The starting design is a 70-residue, four-helix minibinder against (3S)-malyl-CoA thioesterase from Rhodothalassium salexigens.

Target: MTEPAATALSPGVQGVLDGARHRLGLRVYFEDTDTAGIVYHARYLAFFERGRAEYLRAAGIHHGPAWVERDIDTRLGFAVTRCDMEFVRPARLDDWLEIHTEVETSRAASVVVRQCAWRGDTLLVRARIGVAVLDGHGRPRRMPADWRRVLDQMAVPAETMADDTKRDARGAAEGPHGEDKA

Starting binder: GEEEEEEIFKKALKKLMEIVEILDDNEDLDEEDIEELLNDEDNKPYLAAWAKFLKKYPERLRYFLAALRQ

Predicted structure:
């Protein structure tokens, strides 16, 4: 008589696609922080990259990185061409972050993505990221129509988004004892 | 030298982004039009330089393509 399996790790799915927004949870580790335990600003590029990758996986879009040369004539991928980040508050060692990812605009050969990093209800970083579609030779190409259709359906244009920066900054300033001021 | 390499990279990235904008702004181009654009003598050397940079620095270029703003 065999006992049932207790618990197994489930490969493959990270985060959740909630309507037009993907949410990815991650833990801040030592490798992400400086000697004071504050997350390096550049680490958010990696956090946001993971968020975009899991967004695409959840949306059913299969692509390869542009720099990988397997089956070079048919491979398409996304590459970041622009990144604007605003650092509102620091993250610290052992924080649990949510990375939120939404497509703002989808075009024939490019996508504008909005991403945020949250600690609970506290906005830490806001980013607007431009990506381009490249073939295996690194040349710009139009994305496949089925990719375009999915991204267009999920897009949330900027005029429909709430302005979280003003409310979050006002709330932080009104805190009676703001120990997380850095 | 190093300064020449940076200038070539900047011009290649600028050209890449110009071509992306053309593709975005002209969705009625067919595949022949796109191939003519990519093979245009004003574009082709920059795309070739871009391809060399991608081969030389594949993991670093993902981060170099991002412009950080404070």

Helix 1 lies against the target's R107–S110 loop and P140. Acidic residues in and just before helix 2 face target arginines, helix 3 covers target G138, and helix 4 reaches target L45 and E49. All structures and changes in binding here are predictions, not measurements.

## Trial 1

The replacements are M to R at position 17, which packs on target T81, and Q to N at 70, which has no steady contact. Predicted binding is unchanged. The binder shifts, and R17 hydrogen-bonds to the T81 backbone, a gain perhaps offset by the like charge of target R82.

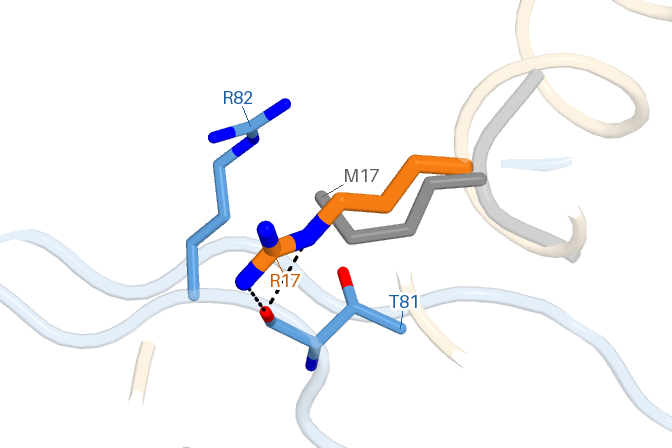
M to R at 17 beside target T81 and R82, with the old side chain gray, the new one orange and target residues blue. The close-ups each come from a single predicted structure, whose polar contacts are dashed; the text goes by what most predictions agree on, which may be fewer bonds.

## Trial 2

R to Q at 62 removes a salt bridge with target E49, alongside K to L at 55 (no steady contact) and R to D at 69 (grazing target C83). Predicted binding holds level. Q62 still packs on E49, so the bridge seems dispensable.

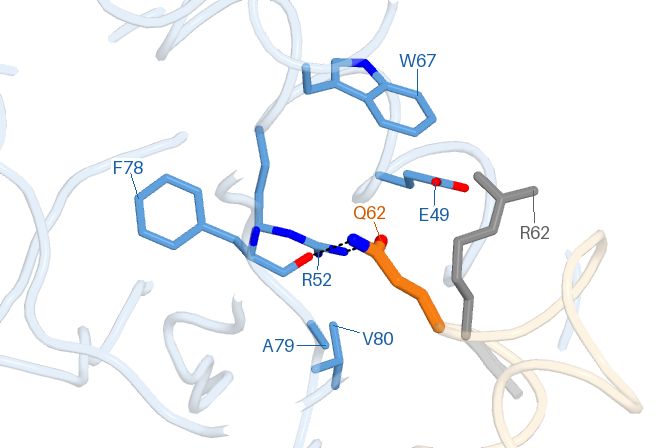
R to Q at 62, near target E49, R52 and V80.

## Trial 3

D to I at 24 replaces a residue hydrogen-bonded along target R107–S110. With it come M to I at 17 (on target T81) and L to Q at 47 (brushing target P140). Predicted binding is greatly reduced, with no reliable pose. Isoleucine cannot supply aspartate's side-chain hydrogen bonds, a plausible but unisolated cause.

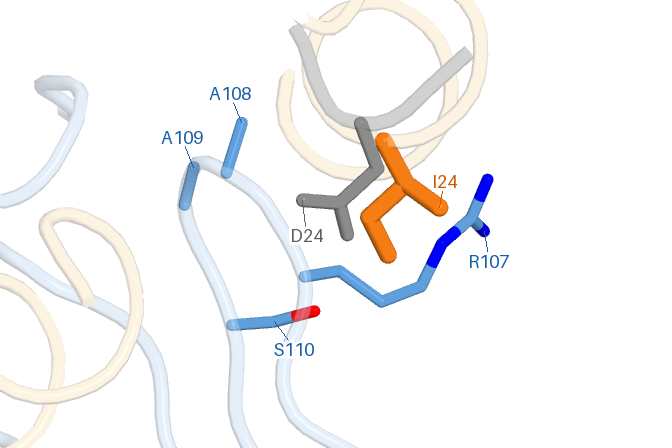
D to I at 24, overlaid on the parent pose by target R107–S110.

## Trial 4

This trial makes L to Y at 54, over target G138, and A to Y at 66, on target L45. Predicted binding stays about the same. Y54 adds target L134 and H137, but the binder shifts and Y66 finds no steady partner, possibly cancelling any gain.

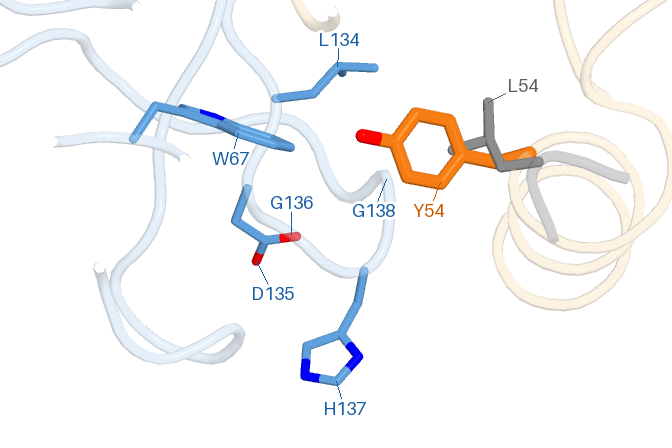
L to Y at 54, with target W67 and L134–G138.

## Trial 5

W to F at 50 alters a hydrogen-bond donor to the target G138 backbone, together with L to V at 65 (skimming target A79–T81) and A to Y at 66 (on target L45). The variant is a far poorer predicted binder, without a dependable pose. Phenylalanine's lack of an indole NH may contribute.

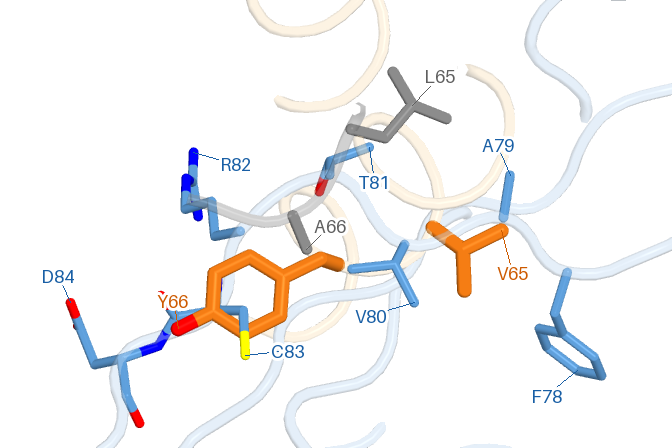
A to Y at 66 and L to V at 65, overlaid on the parent pose by target F78–D84.

## Trial 6

D to T at 24, on target R107–S110, joins L to V at 47, near target P140, and R to Q at 62, paired with target E49. Predicted binding falls sharply, and the placement is uncertain. Since Q62 is tolerated in trial 2, suspicion falls mainly on losing the D24 carboxylate.

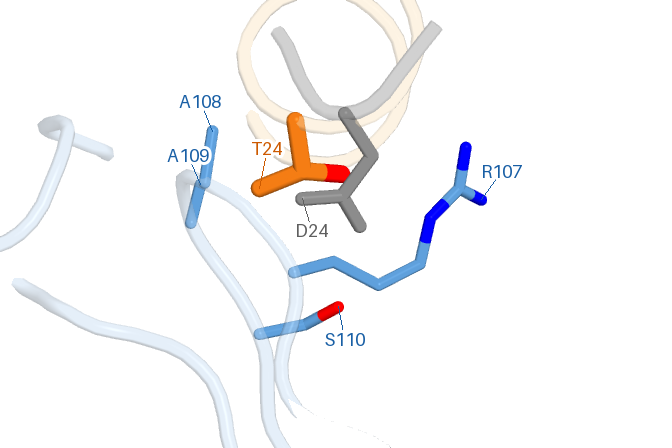
D to T at 24, overlaid on the parent pose by target R107–S110.

## Trial 7

Here the replacements are D to F at 25, salt-bridged to target R107, and I to F at 34, packed on target R142. The design is predicted to bind much more weakly and has no convincing pose. Lost charge or added bulk could be responsible.

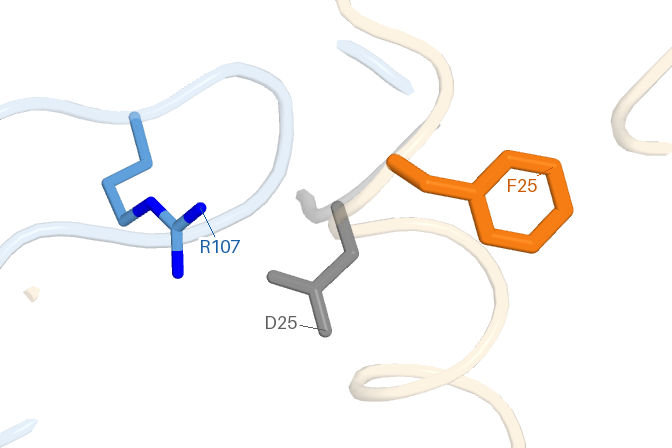
D to F at 25, overlaid on the parent pose by target R107.

## Trial 8

L to Y at 16 changes a contact with target L134 and P140. E to A at 27 and E to G at 31 remove partners of target R148 and R141, respectively. Predicted binding is reduced. Y16 hydrogen-bonds to the target V133 backbone, but the lost salt bridges probably outweigh that.

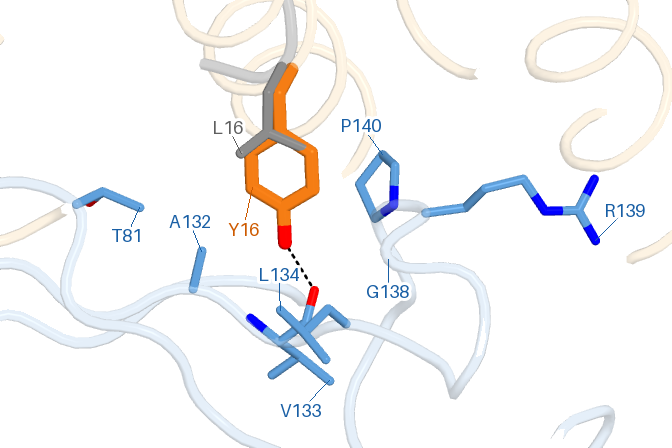
L to Y at 16, among target A132–L134 and P140.

## Trial 9

Helix 4 takes L to T at 65, A to Y at 66 and R to D at 69, where the old residues graze target A79–T81, pack on L45 and graze C83, respectively. Predicted binding is essentially unchanged. The pose moves, putting T65 on target W67 and R75, and Y66 on target I61–H63 and W147, apparently an even trade.

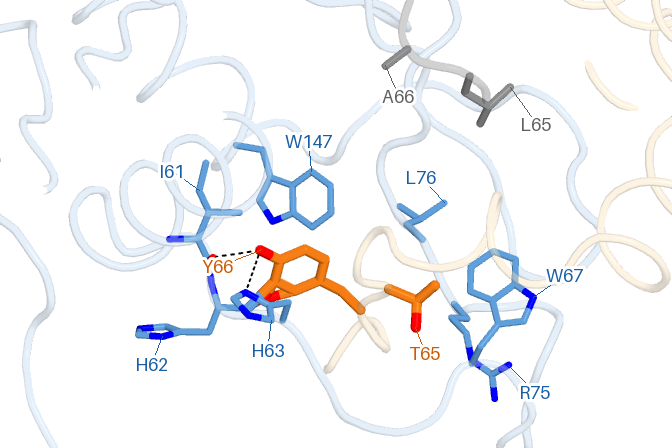
A to Y at 66 and L to T at 65, with the old binder overlaid on the new pose by target I61–H63, W67 and R75.

## Trial 10

I to P at 34, on target R142, comes with Q to V at the contact-free position 70. This is a much poorer predicted binder. P34 hardly reaches R142, and binder E27 and L29 lose their backbone hydrogen bonds to it, though others form. Proline likely distorts helix 2.

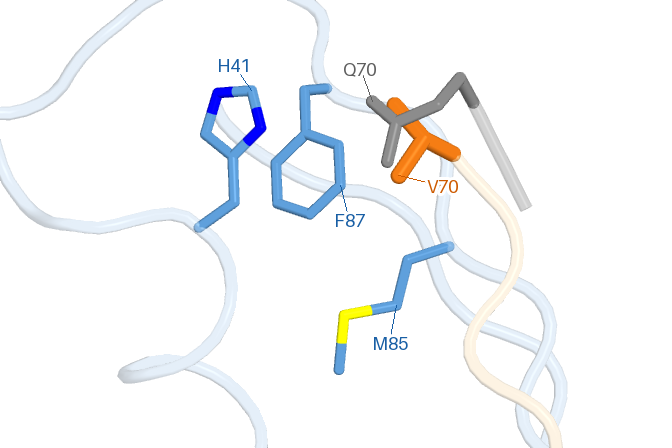
Q to V at 70, with target H41, M85 and F87.

## Trial 11

D to Y at 24 and D to E at 25 alter the contacts with target R107–S110, while L to E at 54 alters the one with target G138. Predicted binding drops steeply, and no trustworthy pose emerges. Every variant lacking D24 has fared this way, although each carries other replacements.

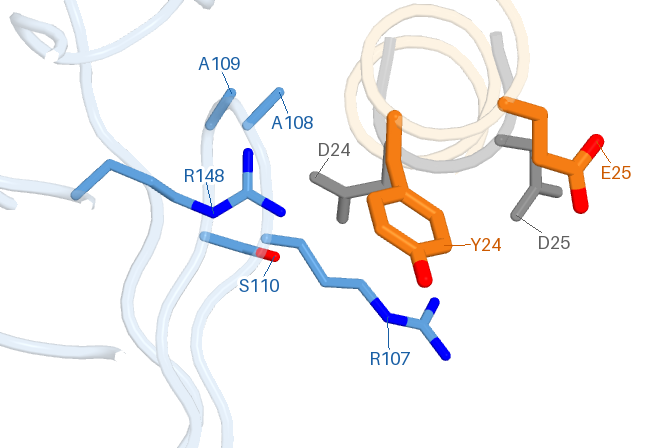
D to Y at 24 and D to E at 25, by target R107–S110 and R148.

## Trial 12

L to Y at 54, over target G138, is combined with D to S at 30 (grazing target R142) and Q to N at 70 (no steady contact). Predicted binding is improved, and this becomes the parent sequence. Only Y54 gains a contact, spreading onto target L134. Its broad ring may help, though trial 4 shows that it guarantees nothing.

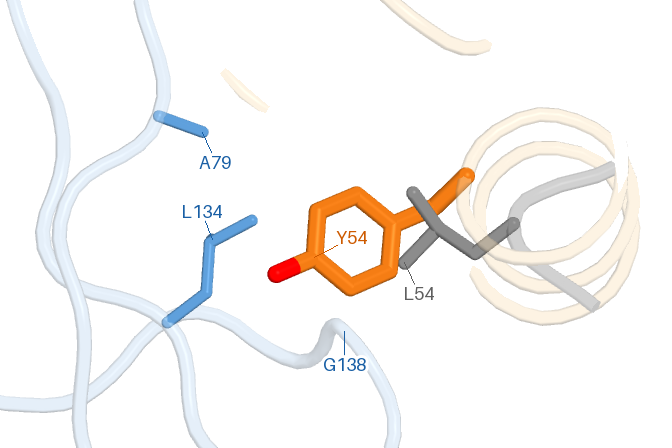
L to Y at 54, with target A79, L134 and G138.

## Trial 13

Next come R to Q at 62 and A to Y at 66. In this parent, R62 only brushes target A79 and A66 has no steady contact. The variant is predicted to bind more tightly, and both replacements are kept. Q62 hydrogen-bonds to target E49 and R52, while Y66 packs on target A42, L45, M85 and F87. An amide can pair with either charge, and the ring suits that hydrophobic patch. Neither appears in an earlier improvement, so the pairing or the new background probably matters.

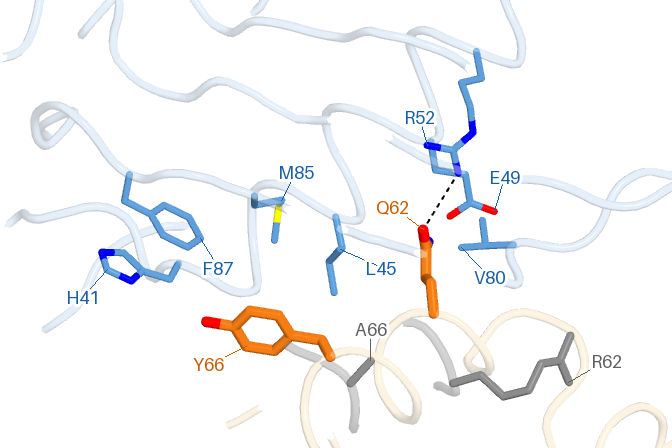
A to Y at 66 and R to Q at 62, facing target L45, E49, R52, M85 and F87.

## Trial 14

The replacements are M to R at 17 (on target T81), E to P at 41 (a loop residue without steady contact) and L to V at 65 (now on target V80 and T81). The result is a better predicted binder and the new parent sequence. R17 hydrogen-bonds to the T81 backbone, and both it and V65 pack on target R82. P41 might stiffen its loop, but credit cannot be divided.

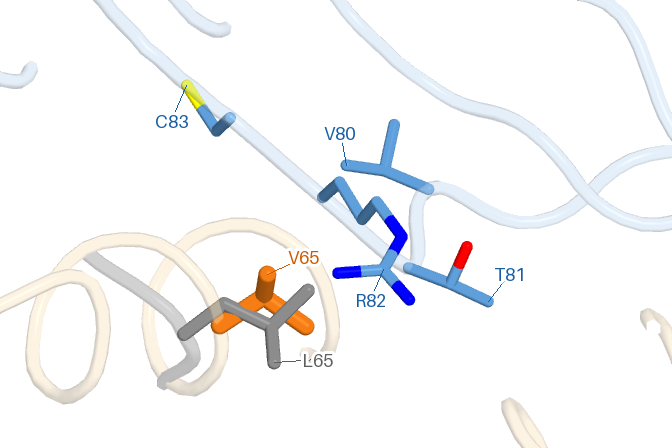
L to V at 65, along target V80–C83.

## Trial 15

E to L at 27 (paired with target R148) accompanies W to R at 50 (on target L134 and G138) and Y to F at 63 (on target A42 and L45). Predicted binding is far weaker. R50 keeps the G138 hydrogen bond, but the binder shifts and the R148, L134 and A42 contacts of these positions disappear, which together may explain the loss.

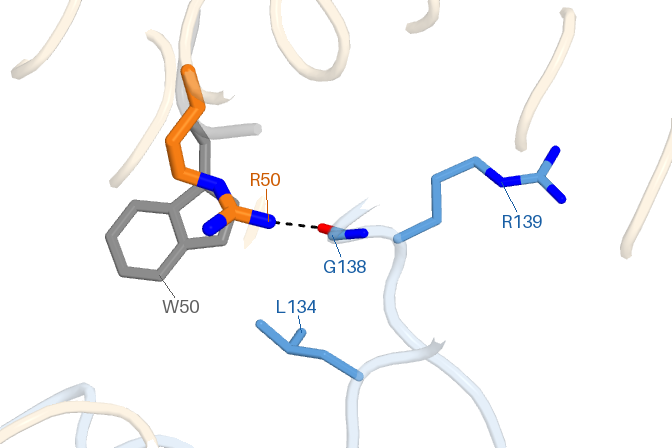
W to R at 50, with target L134, G138 and R139.

## Trial 16

K to R at 10, which has no steady contact, is paired with K to L at 55, now on target H137. Predicted binding barely moves, so the parent sequence stays. R10 finds no partner and L55 only skims target G136 and H137, suggesting both sites are peripheral.

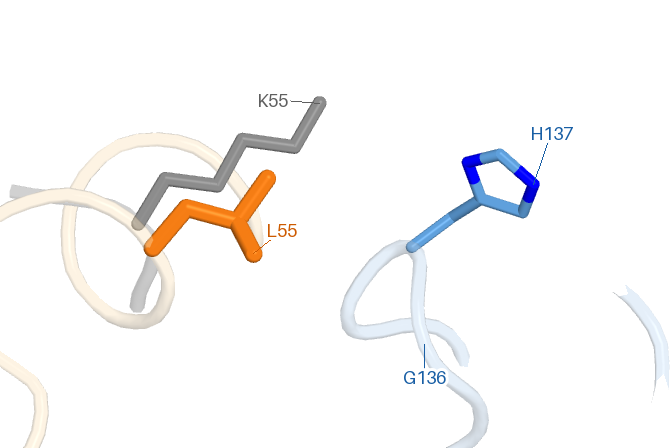
K to L at 55, beside target G136 and H137.

## Trial 17

This trial makes L to G at 13 (on target T81), L to I at 16 (on target P140) and L to Q at 29 (backbone-bonded to target R142). Predicted binding is greatly reduced. I16 and Q29 retain those contacts, while G13 loses T81. Glycine may also destabilize helix 1.

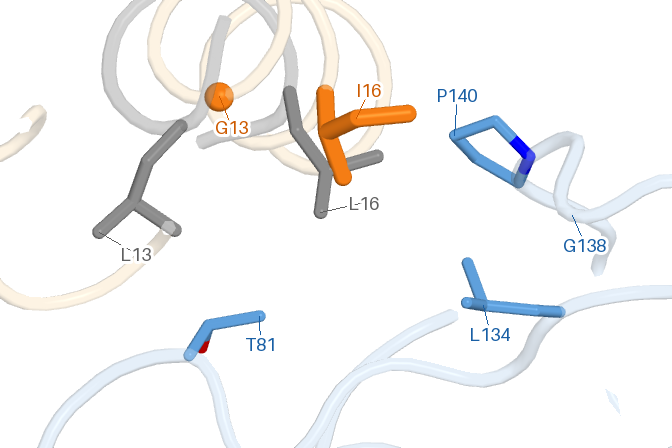
L to I at 16 and L to G at 13, with target T81, L134 and P140.

## What this target wants

The best design comes from trial 14 and carries the replacements from trials 12, 13 and 14. It is predicted to bind far more tightly than the start, with a confidently modelled interface.

Final binder: GEEEEEEIFKKALKKLREIVEILDDNEDLSEEDIEELLNDPDNKPYLAAWAKFYKKYPERLQYFVYALRN

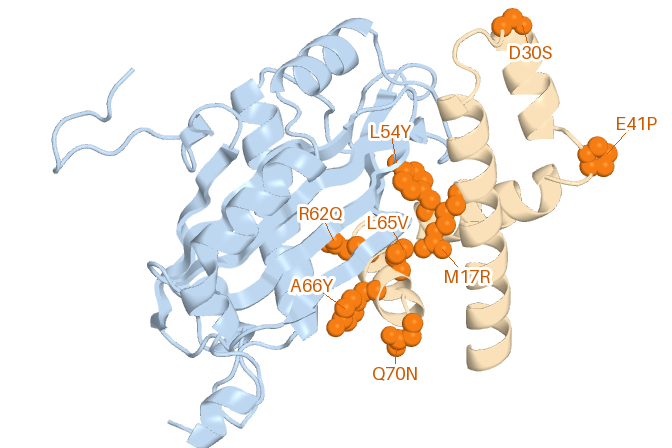
The final complex, with the target pale blue, the binder pale orange and replaced side chains as orange spheres.

The predictions favor keeping binder D24 against the target's R107–S110 loop, with acidic side chains at 25, 27, 31 and 35 facing its arginines. They favor hydrophobic helix 1 residues over target T81, A109 and P140, isoleucine at 34, and W50 and Y54 over target L134 and G138. On helix 4, they favor Q62 beside target E49, tyrosines at 63 and 66 on the patch around target L45, and V65 on the target's V80–R82 strand, which binder R17 also reaches.

They argue against stripping the acidic contacts, replacing W50, or putting proline or glycine into the contacting helices. Since every trial combines replacements, these preferences are inferences about residues working together.